# Substitutions in a minibinder for a pentapeptide repeat protein

The target is a pentapeptide repeat-containing protein from Chlorophyta.

Target sequence: MRLPPIDTDPNRCERAFVGNTIGQANAVSDRVLDLRKCDLAKTDMSTKTLSGALMVNTNAKDANMRETVMSKVYAPDANFSGVDFTNAVIDRATFDGSDMIGTNFTNAVITGVSFENVDLTNADFTDALVGKEDVKRLCENSTVVDETRMQVGCRN

Starting binder sequence: MKKVKDVKGSDQEIIDLVKDTKVELVAFGLDYVELEDEETGEIYRFEISKELFNELKKLLRERQ

Predicted structure:
Amino acid sequence: MRLPPIDTDPNRCERAFVGNTIGQANAVSDRVLDLRKCDLAKTDMSTKTLSGALMVNTNAKDANMRETVMSKVYAPDANFSGVDFTNAVIDRATFDGSDMIGTNFTNAVITGVSFENVDLTNADFTDALVGKEDVKRLCENSTVVDETRMQVGCRN
Amino acid sequence: MKKVKDVKGSDQEIIDLVKDTKVELVAFGLDYVELEDEETGEIYRFEISKELFNELKKLLRERQ
Repeated sequence: MRLPPIDTDPNRCERAFVGNTIGQANAVSDRVLDLRKCDLAKTDMSTKTLSGALMVNTNAKDANMRETVMSKVYAPDANFSGVDFTNAVIDRATFDGSDMIGTNFTNAVITGVSFENVDLTNADFTDALVGKEDVKRLCENSTVVDETRMQVGCRN
Repeated sequence: MKKVKDVKGSDQEIIDLVKDTKVELVAFGLDYVELEDEETGEIYRFEISKELFNELKKLLRERQ
């Protein structure tokens, strides 16, 4: 599906932090959460519901995203390096082409996620719950090496 | 063979399925879980509450 034009709301990037009841926001706004090209580095988005967000070219480096719900997030070519996704629920999301160096997925739920061409160097999947097909895809990623392979459930 | 069937199940029935070693996790979100029967290849999708999500996450993690 083709993406809509970038939302012209001058405060669109701030929607990541304010009134973040996205499921309830359907009664307040029917626009998708458009965070494309936003600079969200080192921000605290913990416990937010970001489901369905557009995050193409978003800079989220070192952001706190603990306990977020990231269902169906579309985030190709974004910077998630150093992000803390501890306890996050990440299902049916796309991160193709993104930087996820040092990203922390501790205790996260990761199912139905696309990691094509993602740099997962030093990513931490400790205690992550990874779907059967997600294990196969992650183990084919050349940046998933050493301890990370064991954490994901790779057989070698 | 990767067709997903939407089914209804009580919390206990879903818990029992998660404890079955012949059932594998395919997809899991805040309000649903998809479980594959390894013998038949059928994938079943159940709607779940947030409370059941928390319990299933614990059970599935303990299985791994």

All structures and binding effects here are computed rather than measured, and may be mistaken.

## Step 1: G29->D, E36->D, F53->I

The starting binder is the first parent sequence. Its G29 grazes target V89 and D91, E36 forms a salt bridge with target K132, and F53 rests on target V89. Together, the substitutions probably impair binding severely. No reliable complex emerges, so the cause cannot be traced, and the parent sequence stays.

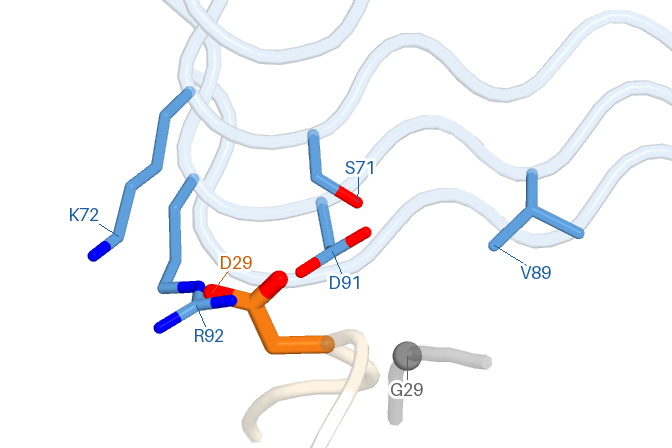
G29->D overlaid on the parent pose, with the old residue gray, the new orange, and target residues including V89, D91 and R92 blue. In every panel, a dashed line is a polar contact in that particular model; some don't hold up in repeat predictions, and the text doesn't count them.

## Step 2: L30->K, D31->E

In a binder loop, L30 brushes target V69 and V89, while D31 has no steady partner. The variant's predicted affinity comes out behind that of the parent sequence. K30 lies against both valines, E31 just reaches target I22, and binder E38 loses its salt bridge to target K132. A charge beside nonpolar valines may be costly, though neither substitution is tested alone.

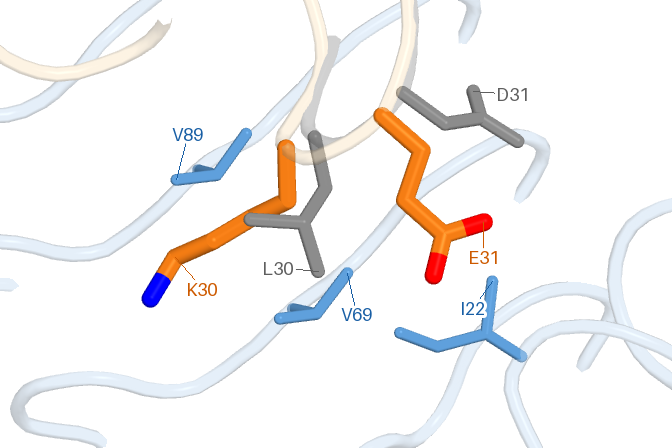
L30->K and D31->E with target I22, V69 and V89.

## Step 3: F53->L

F53 extends from the binder's second helix onto target V89. Carrying F53->L, the binder is probably much weaker than the parent sequence. Its placement becomes uncertain; perhaps leucine cannot fill the space occupied by the flat aromatic ring.

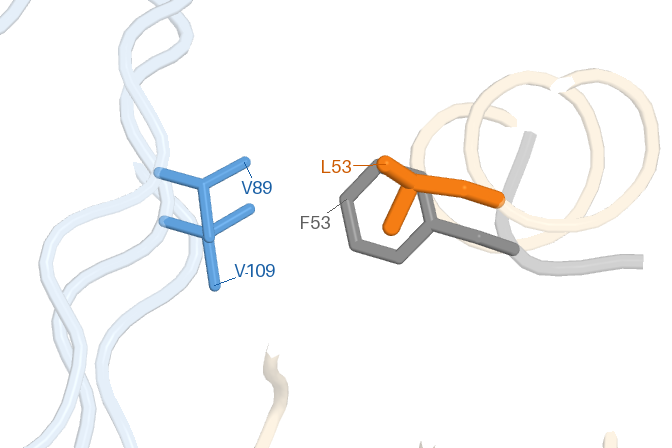
F53->L with target V89 and V109.

## Step 4: E24->P, L60->I

E24, in the binder's second strand, lies against target K132, and L60, in its second helix, meets target L129. The predicted verdict is greatly reduced binding. There is no dependable pose to inspect. Either substitution could disturb the fold, since proline restricts the backbone and β-branched isoleucine suits a helix less well than leucine.

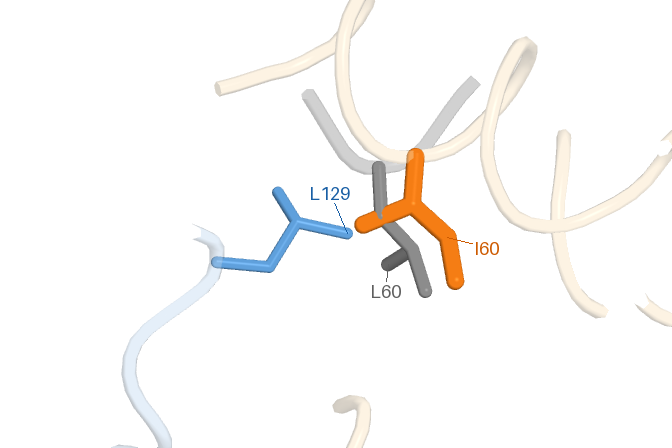
L60->I with target L129.

## Step 5: F28->Q

F28, in the binder's second strand, covers target V109 and L129, and its backbone hydrogen-bonds to target T111. The variant is predicted to bind far less strongly than the parent sequence. It finds no convincing pose, plausibly because a polar amide is a poor partner for this hydrophobic patch.

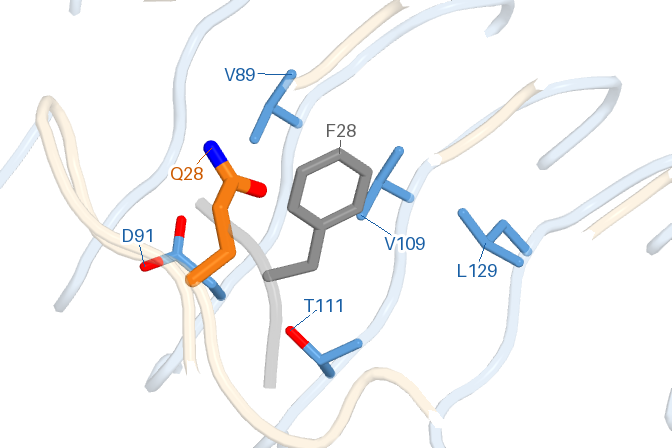
F28->Q overlaid on the parent pose, near target V109, T111 and L129.

## Step 6: L25->W, F28->Y, E36->Q

Binder L25 sits on target T111 and L129 and shares a backbone hydrogen bond with target K132. F28 covers target V109 and L129, and E36 pairs with K132. These substitutions probably weaken binding greatly.

W25 spreads onto target V130 and G131 but loses the backbone bond, Y28 leaves L129, and Q36 has no lasting contact. The wider reach of tryptophan apparently fails to offset these losses.

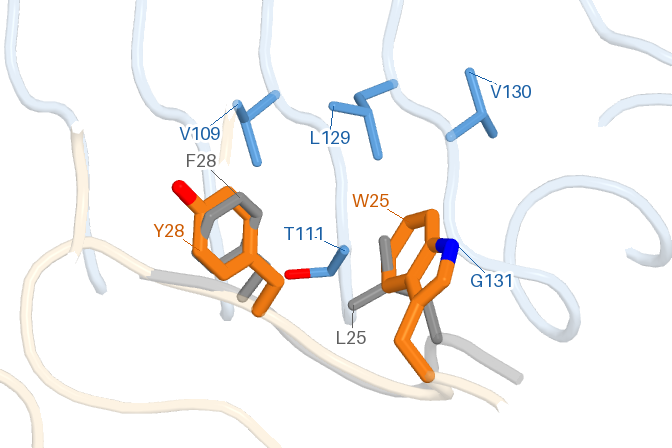
L25->W and F28->Y with target V109, T111, L129, V130 and G131.

## Step 7: Y32->W

Y32, in the binder's third strand, leans on target D91 and R92 and hydrogen-bonds to both. Set against the parent sequence, the variant's computed affinity falls far behind. No trustworthy pose results. Tryptophan lacks the hydroxyl and may be too bulky for the site.

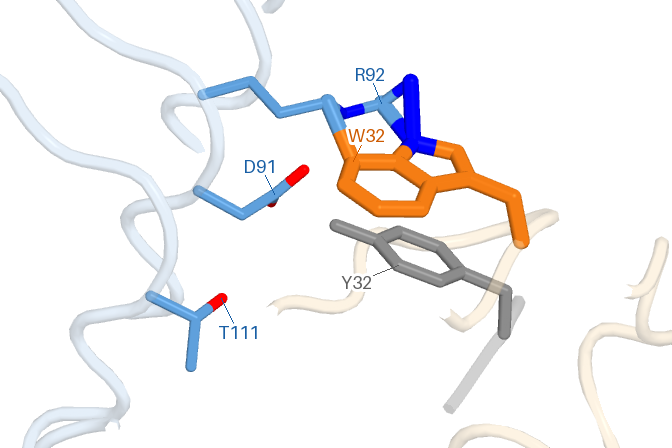
Y32->W with target D91, R92 and T111.

## Step 8: G29->R

Binder G29 lies just within reach of target V89 and D91. With arginine here, the binder is probably far weaker than the parent sequence. As in step 1, the complex is poorly defined, suggesting that this part of the strand has little room for a side chain.

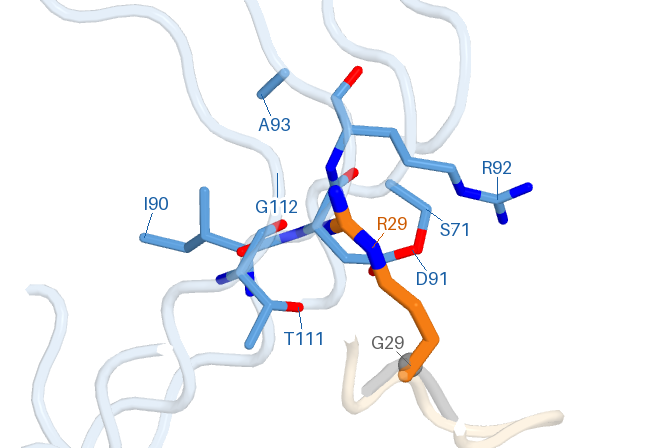
G29->R overlaid on the parent pose, near target D91, R92 and T111.

## Step 9: Y32->I

This substitution replaces the binder tyrosine that hydrogen-bonds to target D91 and R92. The computed verdict is essentially unchanged binding, and the parent sequence is retained.

I32 touches only R92, which binder A27 now also meets. Binder L25 loses target L129 and its backbone bond to target K132, and E36 loses its salt bridge. The contacts do not explain the tie, but comparison with step 7 suggests that excess bulk at position 32 matters more than missing hydrogen bonds.

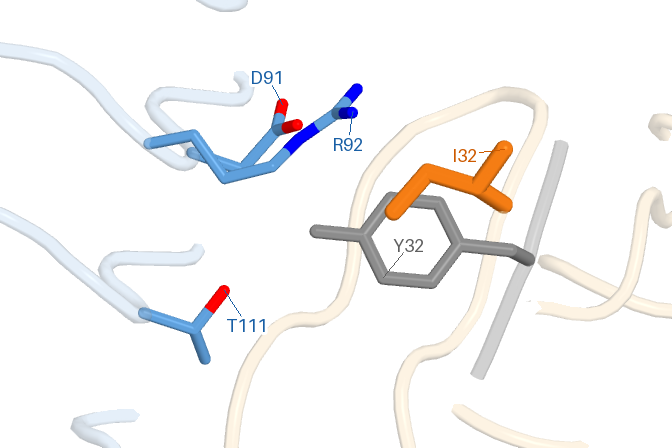
Y32->I with target D91, R92 and T111.

## Step 10: F28->M, L30->I, R61->K

Binder F28 covers target V109 and L129, L30 skims target V69 and V89, and R61, in the second helix, rests on target D127. The variant is predicted to bind more strongly and becomes the parent sequence.

M28 gives up L129 but keeps V109 and the backbone bond to target T111. I30 settles onto V69 and V89. K61 lies along D127 and L129, hydrogen-bonding to target N107 and the D127 backbone. Closer loop packing and the new polar bonds may both help, although no substitution can be credited individually.

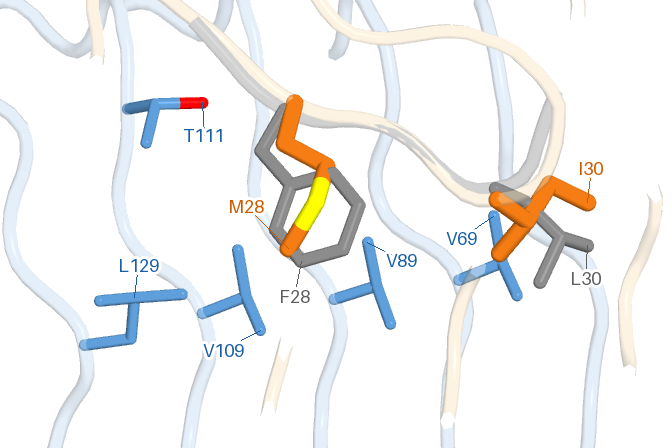
F28->M and L30->I with target V69, V89, V109, T111 and L129.

## Step 11: L25->Q

Binder L25 contacts target T111 and L129 and bonds to the backbone of target K132. L25->Q probably impairs binding. Q25 only grazes target T111, G131 and K132, while binder E38 loses its salt bridge and Q64 its bond to the target A128 backbone. Leucine's nonpolar packing may be what holds this end of the strand in place.

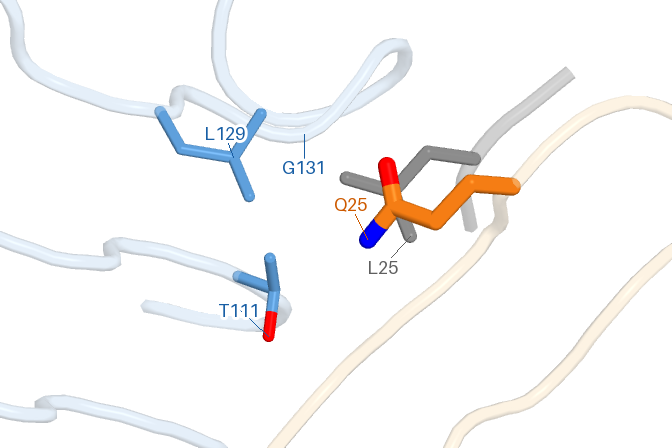
L25->Q with target T111, L129 and G131.

## Step 12: Y32->W, K57->L

Binder Y32 bonds to target D91 and R92. K57, in the second helix, lies across target N107 and V109 and hydrogen-bonds to the N107 backbone. Predicted affinity comes out far behind that of the parent sequence.

W32 still touches D91 and R92, and L57 meets target V109 and L129, but neither forms hydrogen bonds. Binder K61 picks up the N107 backbone, while E24, L25 and I30 each lose some packing. Given step 7, tryptophan could account for the decline, leaving the effect of K57->L uncertain.

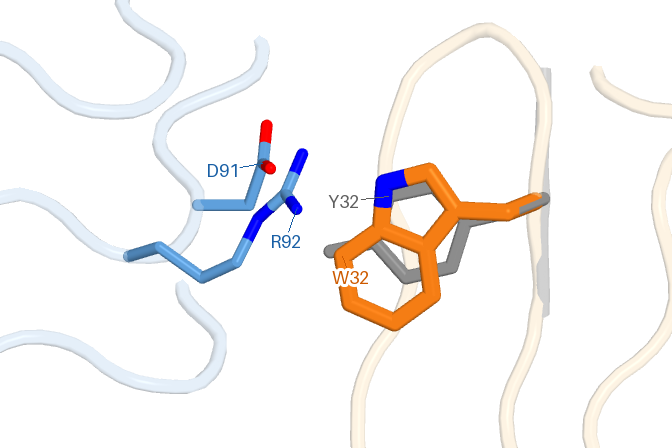
Y32->W with target D91 and R92.

## Step 13: L25->I

Binder L25, seated on target T111 and L129, is exchanged for its isomer. Carrying L25->I, the binder is probably much weaker than the parent sequence. I25 retains only a glancing contact with target K132, without the backbone bond, and the E38 and Q64 losses of step 11 recur. Hydrophobicity alone seems insufficient: branching next to the backbone may prevent the fit that leucine achieves.

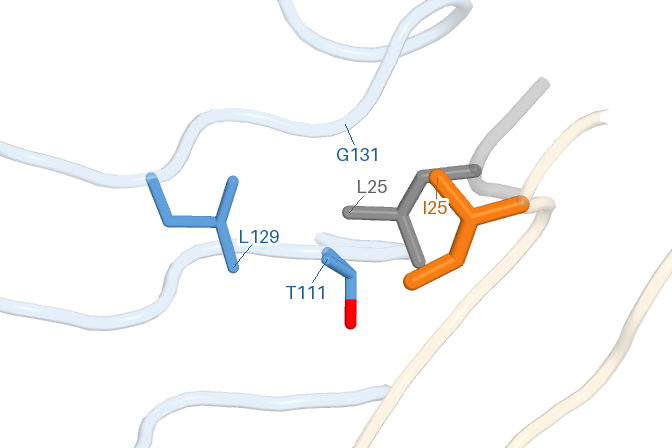
L25->I with target T111, L129 and G131.

## Step 14: A27->L

A27, in the binder's second strand, scarcely reaches target T111. The predicted verdict on A27->L is improved binding, and it is carried forward.

L27 sits against T111, likely filling space that alanine leaves empty. Binder E38 loses its salt bridge, and Q64 its bonds to the backbone of target A128 and V130. These contacts therefore appear dispensable, which points to position 25 itself as the problem in steps 11 and 13.

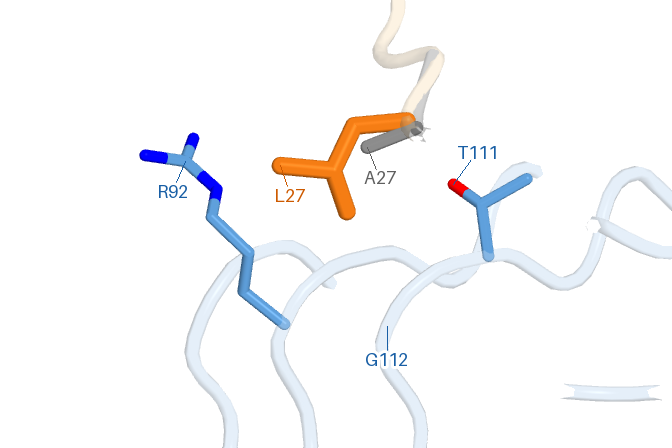
A27->L with target R92, T111 and G112.

## Step 15: L25->H, V26->L, K61->S

Binder L25 nestles against target T111, L129 and G131, V26 brushes target T111, G112 and D134, and K61 bonds to target N107 and D127. The variant is expected to bind far less strongly than the parent sequence.

Neither H25 nor L26 holds a steady contact, and S61 merely skims target L129. Binder I30 gains target V89, but M28 leaves target V109 and E36 loses its salt bridge. The strand and helix seem to lose their hold together.

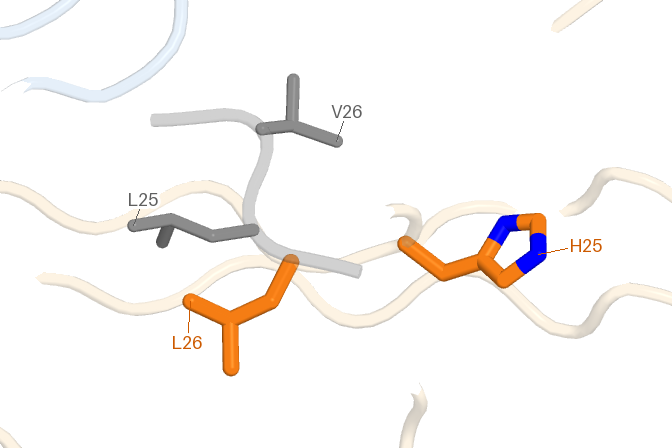
L25->H and V26->L, with the parent binder overlaid on the new pose and no target residues drawn.

## Step 16: E24->Y, G29->Y, F53->W

Binder E24 now forms a salt bridge with target K132, G29 lies close to target V89 and D91, and F53 rests on V89. These substitutions probably impair binding severely. No credible complex is obtained. Crowding at position 29 would agree with steps 1 and 8, but the other large rings may contribute.

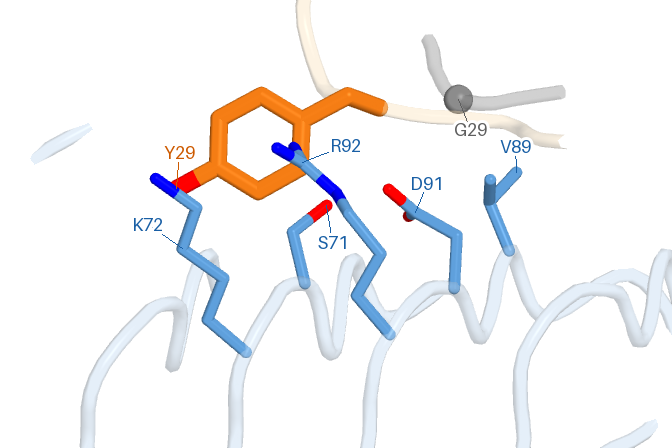
G29->Y overlaid on the parent pose, near target V89, D91 and R92.

## Step 17: I30->V, E36->D

In the current parent sequence, I30 contacts target V69 and E36 pairs with target K132. The variant's predicted affinity comes out ahead, and both substitutions are kept.

V30 engages target V89 as well as V69, and D36 preserves the salt bridge while also pressing against K132. The shorter side chains may allow a closer fit, although their effects are not separated. The result also suggests that E36->D is not the main liability in step 1.

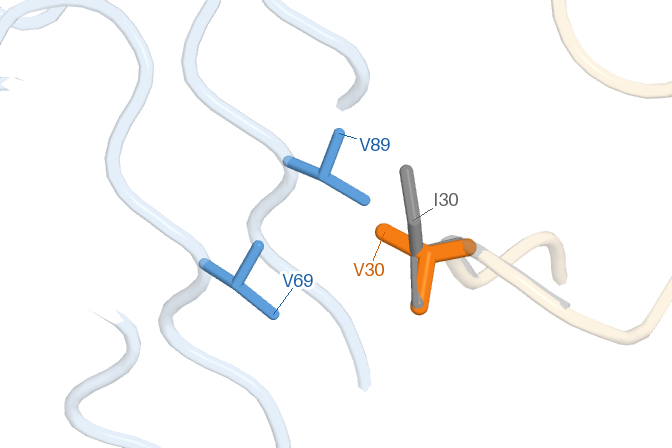
I30->V with target V69 and V89.

## Step 18: M28->L, K61->R

Binder M28 contacts target V109 and T111, while K61 bonds to target N107 and D127 and lies against target L129. With these substitutions, the binder is probably weaker than the parent sequence.

L28 keeps the same partners, but R61 retains only D127. New contacts from binder F53 to target V109 and from Q64 to target A128 apparently do not compensate. Position 61 is the likelier cause, though leucine may also fit less well than flexible methionine.

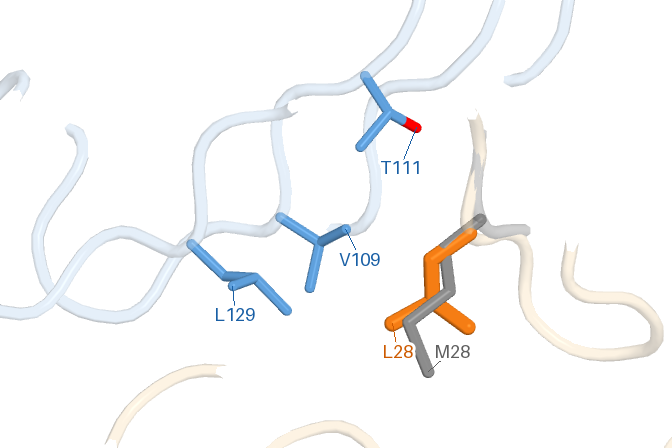
M28->L with target V109, T111 and L129.

## Step 19: L27->F, K57->A

Binder L27 now spans target R92 and T111, and K57 engages target N107 and V109. The variant is predicted to bind less strongly than the parent sequence.

F27 shifts to target D91 and R92, binder Y32 loses its hydrogen bonds to them, and A57 only brushes target L129. Binder D31 gains a salt bridge to R92, F53 reaches V109, and K61 bonds to the N107 backbone. The new ring may displace Y32, or the missing lysine contacts may outweigh these gains.

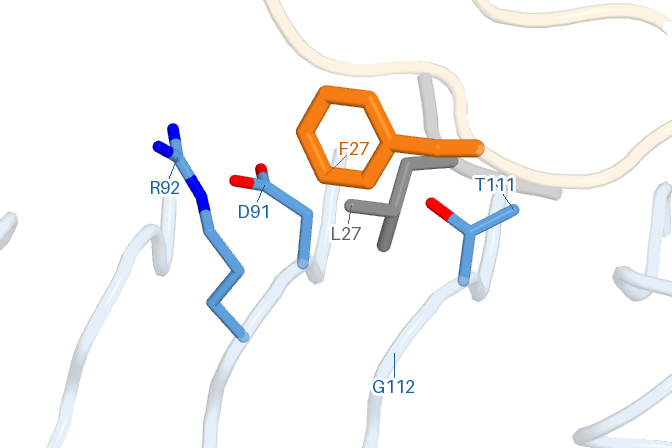
L27->F with target D91, R92, T111 and G112.

## The resulting design

The best design is the variant from step 17, carrying A27->L, F28->M, L30->V, E36->D and R61->K. It is predicted to bind far better than the starting binder, and its interface is modelled with confidence.

Final binder sequence: MKKVKDVKGSDQEIIDLVKDTKVELVLMGVDYVELDDEETGEIYRFEISKELFNELKKLLKERQ

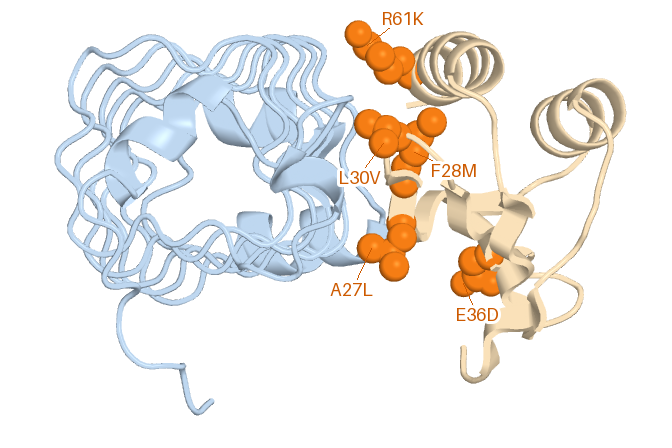
The final complex, with the target pale blue, the binder pale orange and side chains that differ from the start as orange spheres.

## What this target wants from a binder

The predictions favor a largely nonpolar strand and loop laid across target V69, V89, V109, T111 and L129. On the binder, this means leucine at 25, with its backbone bonded to target K132, leucine at 27, methionine at 28, glycine at 29 and a compact hydrophobic residue such as valine at 30. Among the gains, only L27 is isolated by a single substitution.

From the binder's helix, the favored arrangement places F53 on target V89 and L60 on target L129, with lysines at 57 and 61 bonding to the target loops at N107 and D127. An acidic residue at binder position 36 complements target K132. Tyrosine at 32 suits target D91 and R92, although isoleucine does about as well in the starting binder.

The predictions disfavor glutamine or isoleucine at 25, glutamine at 28, tryptophan at 32 and leucine at 53, as well as every tested variant that replaces G29. They favor filling space with moderately sized nonpolar side chains while preserving the strand's backbone hydrogen bonds to the target.